# Recognition of Antitoxin HicB by a Minibinder

A phenylalanine stood out on one helix of the antitoxin HicB, an aromatic ring in a surface rich in glutamate and aspartate. Beside that helix ran the edge of a β-strand, and together they formed the site for an 81-residue minibinder. Nothing here was measured: every structure and every effect on binding was predicted.

Target sequence: MRYPVTLTPAPEGGYMVSFVDIPEALTQGETVAEAMEAAKDALLTAFDFYFEDNELIPLPSPLNSHDHFIEVPLSVASKVLLLNAFLQSEITQQELARRIGKPKQEITRLFNLHHATKIDAVQLAAKALGKELSLVMV

Starting binder: SLLRNLTAAPIREALRHGLLHLRLRVPIGGRRVTFNIVFRLARDGDTMTIRILREGELIDTFRAPVEDDDFLDTIRETIAR

Backbone model:
């Protein structure tokens, strides 16, 4: 899961950072390395707001002409996919909790990026939504 | 960059996109401490929320009108603590 990043040189020096897939999110850095560090932080911060707002997270565009990208950590990527599947199902977190046989509090934690979640718990929730996570080594 | 020397007008201009994230590295006691300042435009377009993180930990959250100039002083005070 790789999001294209656009670095635009600023007249005063440094780089403005933008995302074609997350047009609301902006950041900046003084060097390419600093701009890329800021880009990762900004992307993860934007994801936090999608989780808080219960909104579908835009999935990444192809990298085609982009020289830079952020690779989403696998733990975060699994929760991004779970959020989108959950929202598309149009059920409540209470109904998801009922399907899994867990307290609603535990389901709420699945949709919080700042709470560590075991991958098997993400898979259990995905299956309750009629989905399945699959791993491929490339 | 211009945003490193926090001034209100460039921040307002960038915030028109909805979400501005600034990463600052501040020398404190011979170390560099990373602060993240997150500006989010409210749906009304007239207010913003500001979140301040120190080394990844949220240390302050407040709201301000977009046209208010006092938010910079609040940020500077929080960083100085």
């Amino acid at each position: 899961m790789r999001y294209p990043v656009t670095l635009t040189p600023a007249p005063e020096g440094g780089y403005m950072v933008s995302f074609v897939d997350i047009p609301e999110a902006l950041t900046q850095g003084e060097t390419v390395a600093e701009a890329m560090e800021a880009a990762k932080d900004a992307l993860l911060t934007a994801f936090d707001f999608y989780f808080e707002d219960n909104e579908l997270i835009p999935l990444p565009s192809p990298l085609n002409s982009h020289d830079h990208f952020i690779e989403v950590p696998l733990s975060v990527a699994s929760k991004v996919l779970l959020l989108n599947a959950f929202l598309q199902s149009e059920i409540t977190q209470q109904e998801l909790a009922r399907r899994i046989g867990k307290p609603k509090q535990e389901i709420t934690r699945l949709f919080n990026l700042h709470h560590a979640t075991k991958i098997d718990a993400v898979q259990l929730a995905a299956k309750a939504l009629g989905k399945e996570l699959s791993l491929v080594m490339v | 960059s211009l945003l490193r020397n926090l001034t209100a007008a460039p921040i307002r201009e960038a915030l028109r996109h909805g979400l501005l994230h600034l990463r600052l590295r501040v020398p404190i006691g011979g170390r560099r401490v990373t602060f993240n300042i997150v500006f989010r435009l409210a749906r009304d377009g007239d207010t913003m929320t500001i979140r301040i993180l120190r080394e990844g930990e949220l240390i302050d959250t407040f709201r301000a009108p977009v046209e208010d100039d006092d938010f910079l002083d609040t940020i500077r005070e929080t960083i100085a603590r």

The binder's first strand paired with the target's, L19 and H21 forming backbone hydrogen bonds along target E24 to T27. Binder L19, V38, R40 and R51 surrounded target F49, while several binder arginines met acidic side chains. Each design was made from the best one so far, called the parent, and all swaps were in the binder.

## The acidic helix and the binder's N-terminus

The first design combined R23→K with V38→F. R23 had formed salt bridges with target E37 and D41, and V38 had rested against target T45 and F49. When these swaps were applied, predicted binding went down sharply. No reliable pose emerged, so lysine's shorter reach and phenylalanine's bulk both remained possible causes.

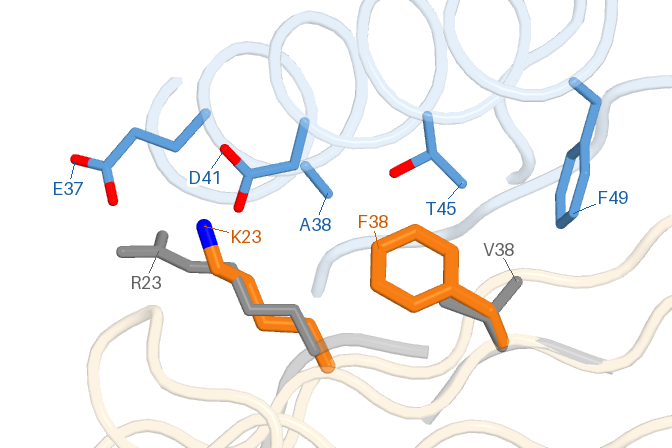
R23→K and V38→F are overlaid on the parent's pose, with old side chains gray, new ones orange, and target E37, A38, D41, T45 and F49 blue. These views use one predicted model apiece and draw its polar contacts as dashes; the text follows the consensus of the predictions, so the two can differ.

S1→H replaced a hydrogen-bond partner of target Q28, and L22→Q a strand residue that grazed it. Under this pair, predicted affinity fell steeply. The binder could not be placed with confidence, leaving the cause unresolved.

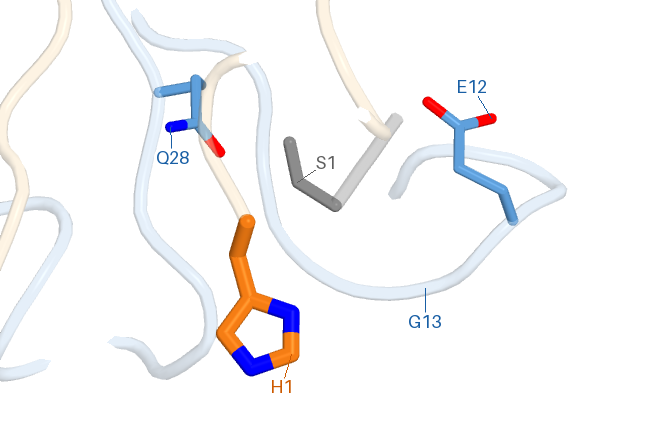
S1→H is overlaid on the parent's pose near target E12, G13 and Q28.

R23→Q came with R40→N, changing the partner of target E37 and D41 and an arginine that lay on target F49 and paired with D53. The computed verdict was a probable large impairment. No dependable complex formed, plausibly because both swaps removed positive charge opposite an acidic helix.

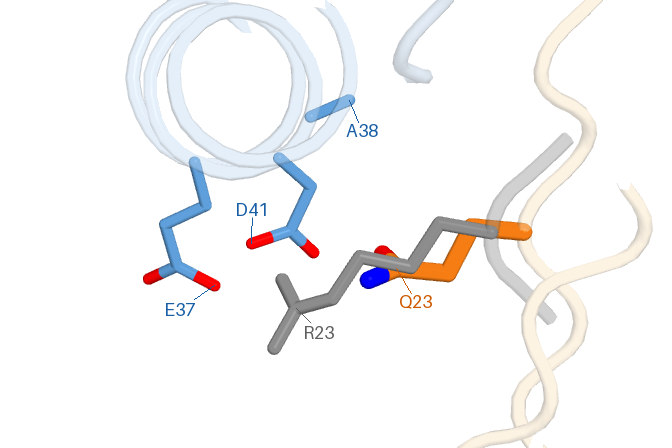
R23→Q is overlaid on the parent's pose beside target E37, A38 and D41.

L3→D altered a leucine touching target Q28, while R23→H again replaced the arginine at target E37 and D41. With these applied, predicted binding went down. D3 made no lasting contact; H23 touched target A38 and formed a backbone hydrogen bond with Q28, but no salt bridge. Lost charge pairing or lost leucine packing could have been responsible.

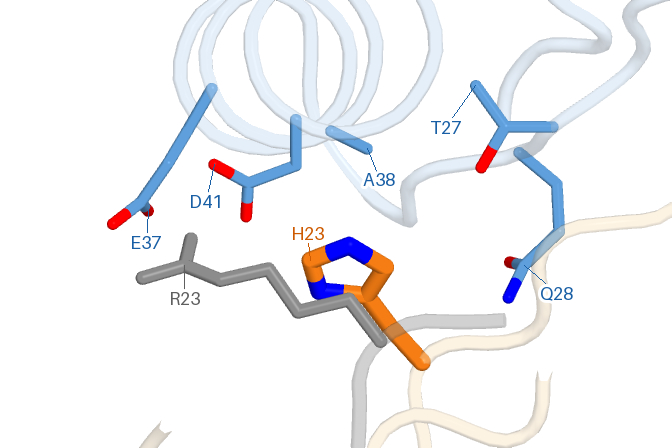
R23→H appears with target T27, Q28, E37, A38 and D41.

## The second strand and its neighbor

R32→E changed a second-strand residue that had no persistent contact with the target. Under this swap, predicted affinity went up, and the design became the parent. E32 made no persistent contact either, so the interface did not explain the gain.

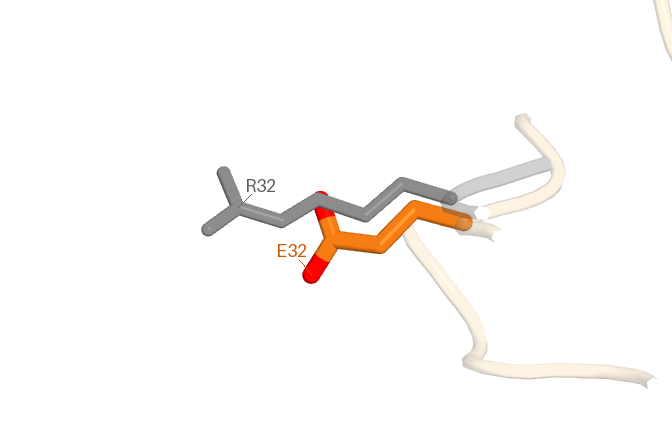
R32→E is shown with no target residue close enough to draw.

N36→D replaced a hydrogen-bond partner of target D41, and V38→I enlarged the residue against target T45 and F49. The prediction was a probable severe impairment. I38 kept those neighbors, but D36 lost its contact. Binder R25 gained a salt bridge to target E34 as R23 lost its bridge to target E37. An acid near D41 or crowding by isoleucine may have been costly in this setting.

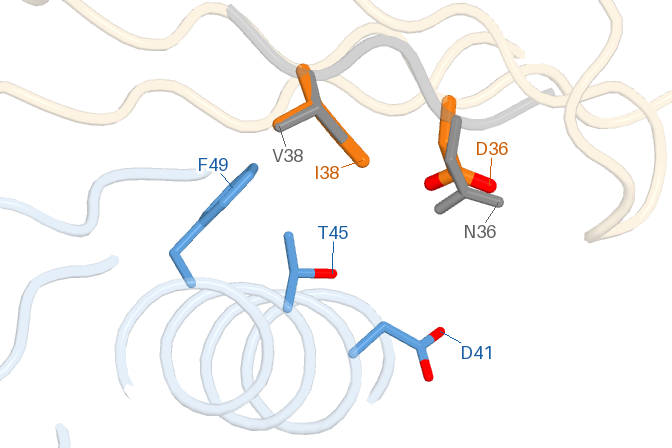
V38→I and N36→D face target D41, T45 and F49.

H21→Y was then paired with N36→D. Both old residues had contacted target D41, and H21 had also lain against target A42 and T45. With these swaps applied, predicted binding rose, and both were carried forward. Y21 kept histidine's packing partners and its backbone bonds to target L26 and T27. D36 again lacked steady contact, and the same exchange of salt bridges recurred. Those shared changes could not distinguish this design from the previous one; the larger ring perhaps fitted the helix more fully.

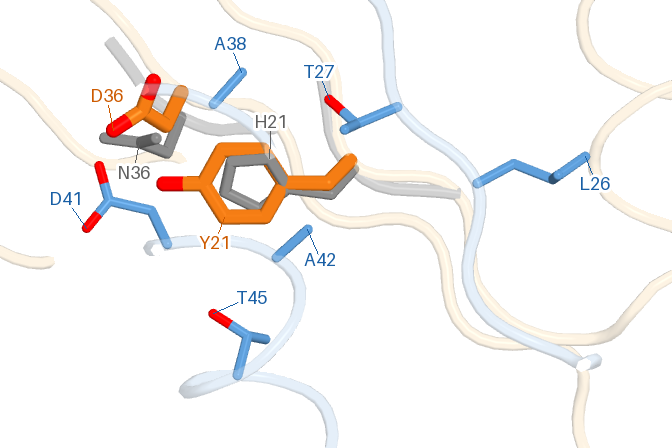
H21→Y and N36→D appear among target L26, T27, A38, D41, A42 and T45.

## Around target F49

L19→I and Y21→H changed the residues hydrogen-bonded to the target strand. L19 had also nestled among target E24, A25, A46 and F49, and Y21 against D41, A42 and T45. Under these swaps, modelled affinity dropped greatly. The pose was uncertain; branching nearer the backbone at 19 or a smaller ring at 21 may have loosened the fit.

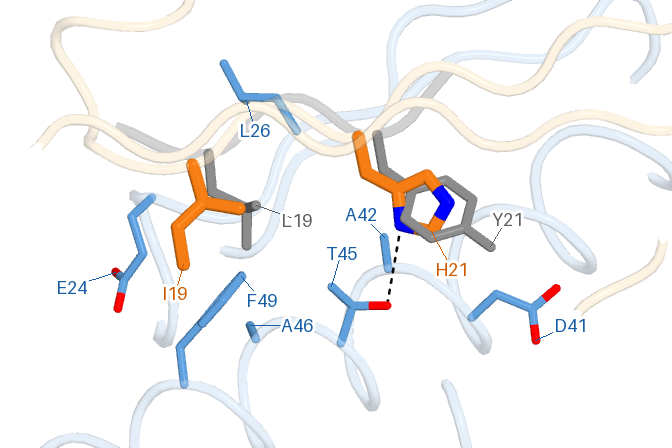
Y21→H and L19→I appear with target E24, L26, D41, A42, T45, A46 and F49.

R40→D, alone, reversed the charge of a residue that covered target F49 and paired with D53. A major impairment was predicted, and no convincing pose remained. Aspartate would likely repel D53, and it lacks the long chain that lets arginine lie across an aromatic ring.

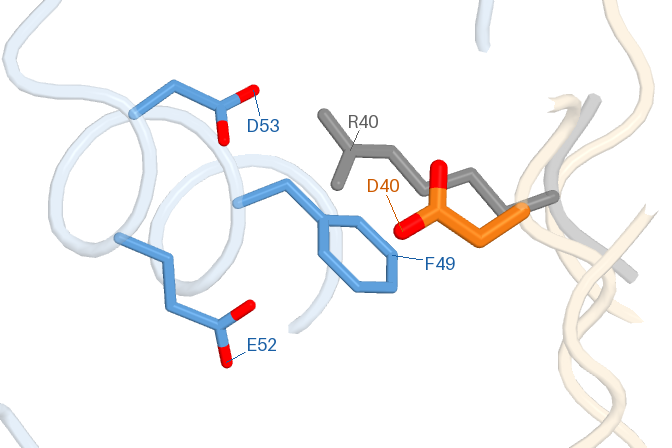
R40→D is overlaid on the parent's pose at target F49, E52 and D53.

R51→A shortened a third-strand arginine that touched target F49 and bridged to E52. When it was applied, predicted binding fell sharply. The binder found no assured position. Since alanine adds no repelling charge, losing arginine's packing and charge together was apparently enough.

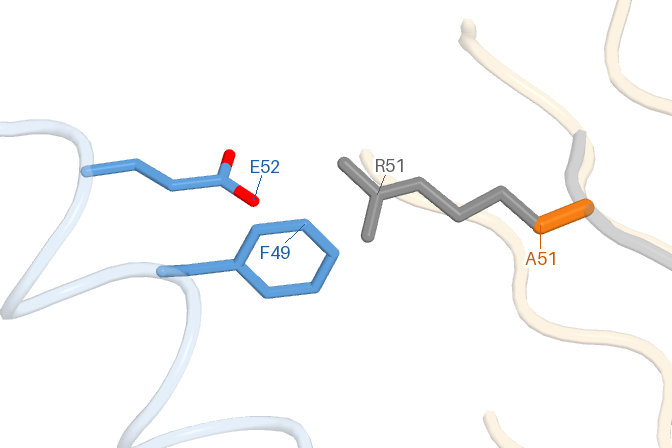
R51→A is overlaid on the parent's pose at target F49 and E52.

## Along the paired strands

H17→Y changed a helix residue lying on target E24 and L26, and R23→N changed the salt-bridge partner of target D41. Under the pair, expected affinity went far down. No trustworthy pose separated the effect of a bulkier ring from that of a missing charge.

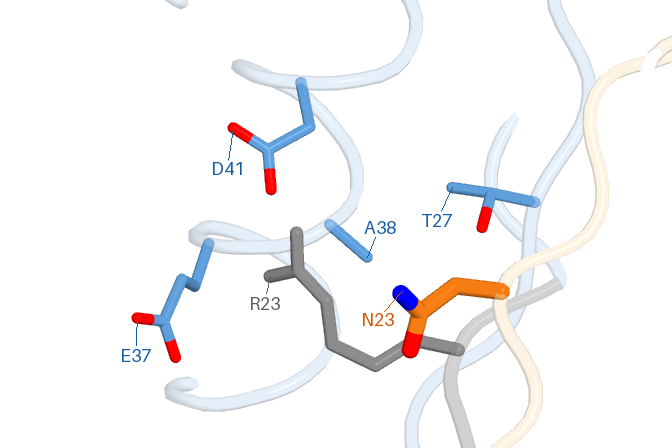
R23→N appears beside target T27, E37, A38 and D41.

R4→Y came with L20→A. R4 had paired with target E30 at the start but had no steady partner in this parent, whereas L20 leaned on target L26. The computed result was a probable large impairment. The binder adopted a different pose, with Y4 unengaged and A20 only brushing target E24. The leucine's nonpolar bulk may have helped hold the strands in place.

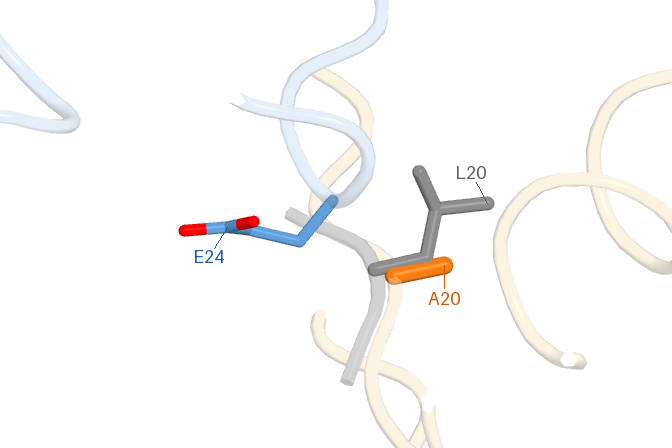
L20→A appears near target E24, with the parent overlaid on the new pose.

Y21→P replaced the tyrosine that bonded through its backbone to target L26 and T27 and lay against the helix. With proline introduced, predicted binding went down steeply, and the pose became unreliable. Proline has no backbone NH to donate and fits poorly within a β-strand, so it probably disrupted the pairing.

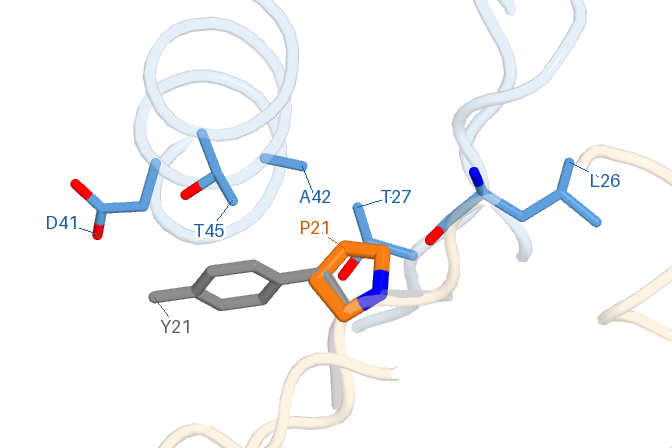
Y21→P is overlaid on the parent's pose with target L26, T27, D41, A42 and T45.

Y21→H, alone, restored the starting residue where tyrosine had touched target D41, A42 and T45. Under this swap, predicted affinity fell greatly. H21 kept the backbone bonds but no longer packed against T45, while binder R23 gained packing on target D41. This comparison isolated tyrosine's advantage in a binder carrying D36, probably a matter of fuller coverage of the helix.

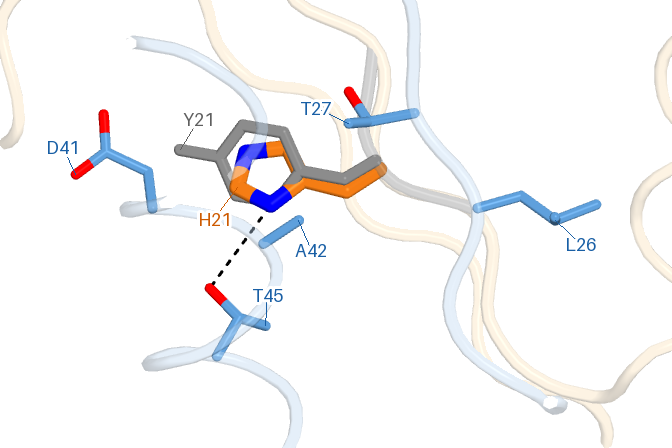
Y21→H faces target L26, T27, D41, A42 and T45.

Y21→L and R23→Q replaced the ring on the target helix and the arginine paired with target D41. The prediction was a probable heavy impairment. No secure pose was found, and the loss of either ring or charge could have contributed.

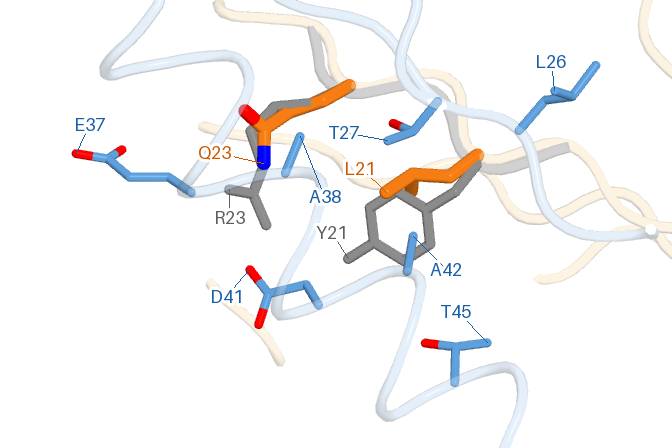
Y21→L and R23→Q are overlaid on the parent's pose near target L26, T27, E37, A38, D41, A42 and T45.

## The first strand and its flanks

R4→S and G18→N altered loop residues, the first without a steady partner and the second just skimming target E24. When both were applied, predicted binding dropped sharply, with no well-defined pose. Such sparse contacts explained little, although the turn into the first strand may have needed glycine's backbone freedom.

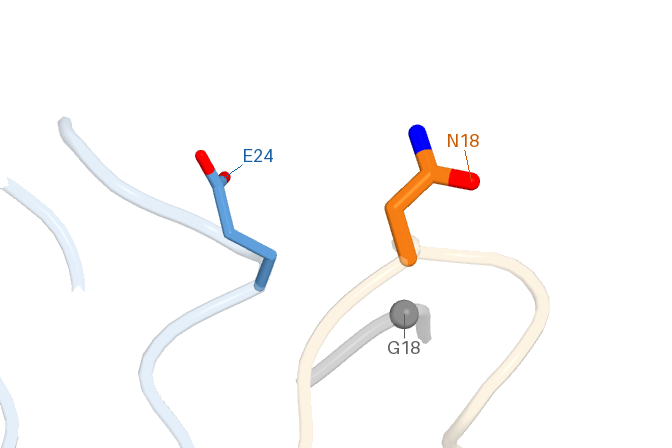
G18→N appears beside target E24.

R23→K and R25→N replaced the arginines bridging to target D41 and E34, respectively. Under these swaps, computed affinity fell a long way. The binder's placement was doubtful. Keeping a positive charge at 23 did not suffice here, perhaps because arginine's broad hydrogen-bonding group mattered, or because the bridge to E34 did.

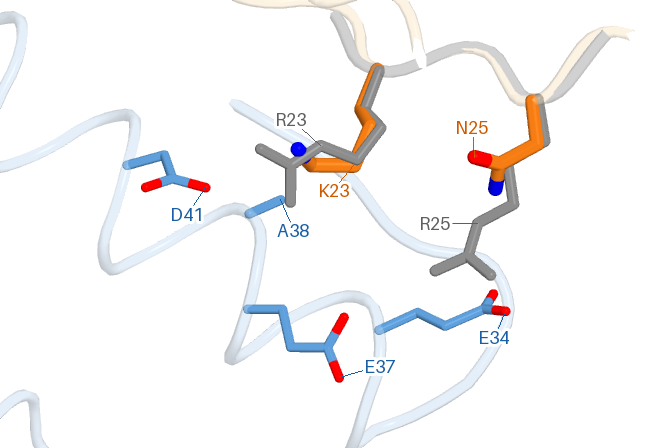
R23→K and R25→N are overlaid on the parent's pose along target E34, E37, A38 and D41.

L20→F enlarged the residue on target L26, and A42→K changed a binder loop residue with no regular target contact. The prediction was a probable improvement, and this design became the parent. F20 reached both L26 and T27 of the target, while K42 stayed unengaged. Broader packing was a plausible reason, though added positive charge near an acidic target could also have helped.

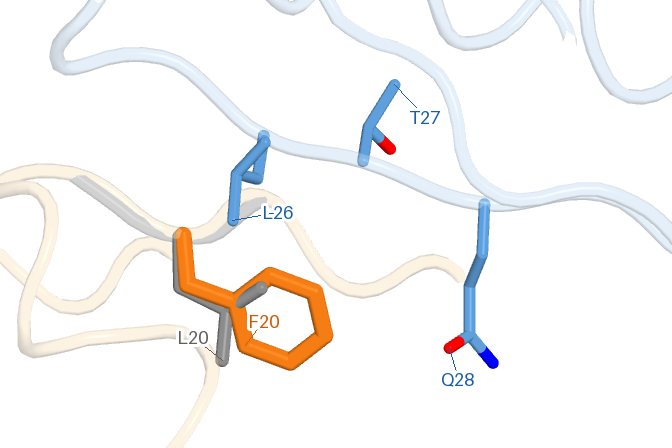
L20→F appears with target L26, T27 and Q28.

H17→L and Y21→L replaced the rings lying on target E24 and L26 and on target D41, A42 and T45. With these applied, predicted binding went down greatly. L17 only grazed L26. L21 kept the backbone bonds and gained packing on target T27 but lost T45. Binder D36 sat close to the like-charged target D41, and binder L22 lost its packing on target Q28. The leucines seemingly could not reproduce the fit of the rings, though their separate shares were unknown.

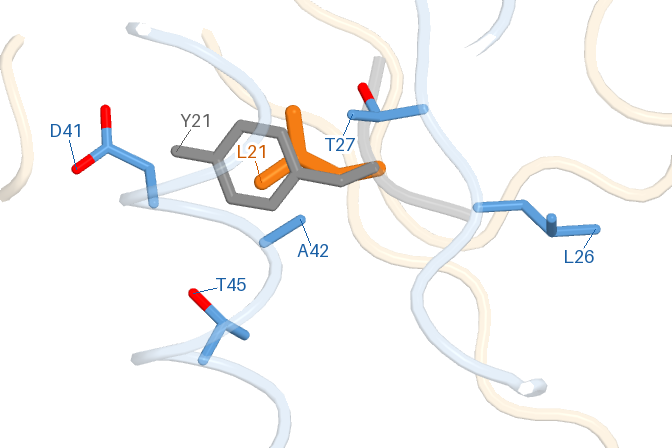
Y21→L faces target L26, T27, D41, A42 and T45.

## The interface as a whole

The best design overall was the one that introduced L20→F and A42→K, having inherited R32→E, H21→Y and N36→D. It was predicted to bind far better than the start, and its interface was modelled with confidence.

Final binder: SLLRNLTAAPIREALRHGLFYLRLRVPIGGREVTFDIVFRLKRDGDTMTIRILREGELIDTFRAPVEDDDFLDTIRETIAR

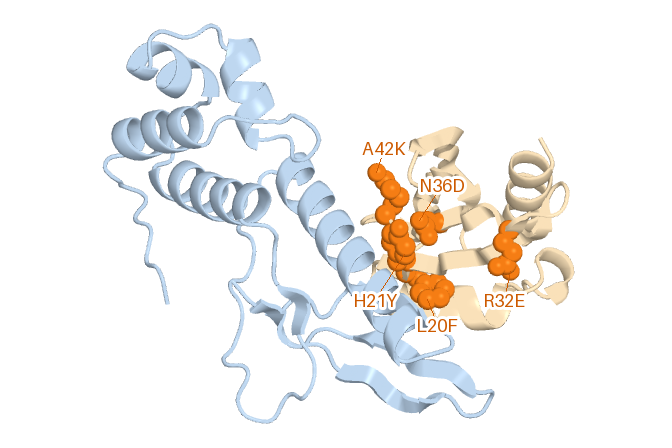
The whole final complex shows the target in pale blue, the binder in pale orange, and side chains that differ from the start as orange spheres.

The predictions favored a binder that paired a strand with the target's edge through positions 19 and 21 and covered the adjoining surface with large side chains. That meant leucine at 19, reaching toward target F49; tyrosine at 21, lying on target D41, A42 and T45; and a bulky nonpolar residue at 20, phenylalanine in the best design, over target L26 and T27.

Around this core they favored arginine. Binder R40 and R51 each combined packing on target F49 with a salt bridge, to D53 and E52 respectively, and a single swap at either was very costly. Binder R23 and R25 paired with target D41 and E34. Every design that replaced R23 fared worse, although each carried another swap. The case for keeping binder H17, G18, L19, L22 and V38 likewise rested on paired swaps, and the bridge from R43 to target E55 went untested.

The changes to avoid, by these predictions, were proline in the pairing strand, smaller side chains at 20 or 21, and neutral or acidic replacements for the arginines facing the target's acidic helix.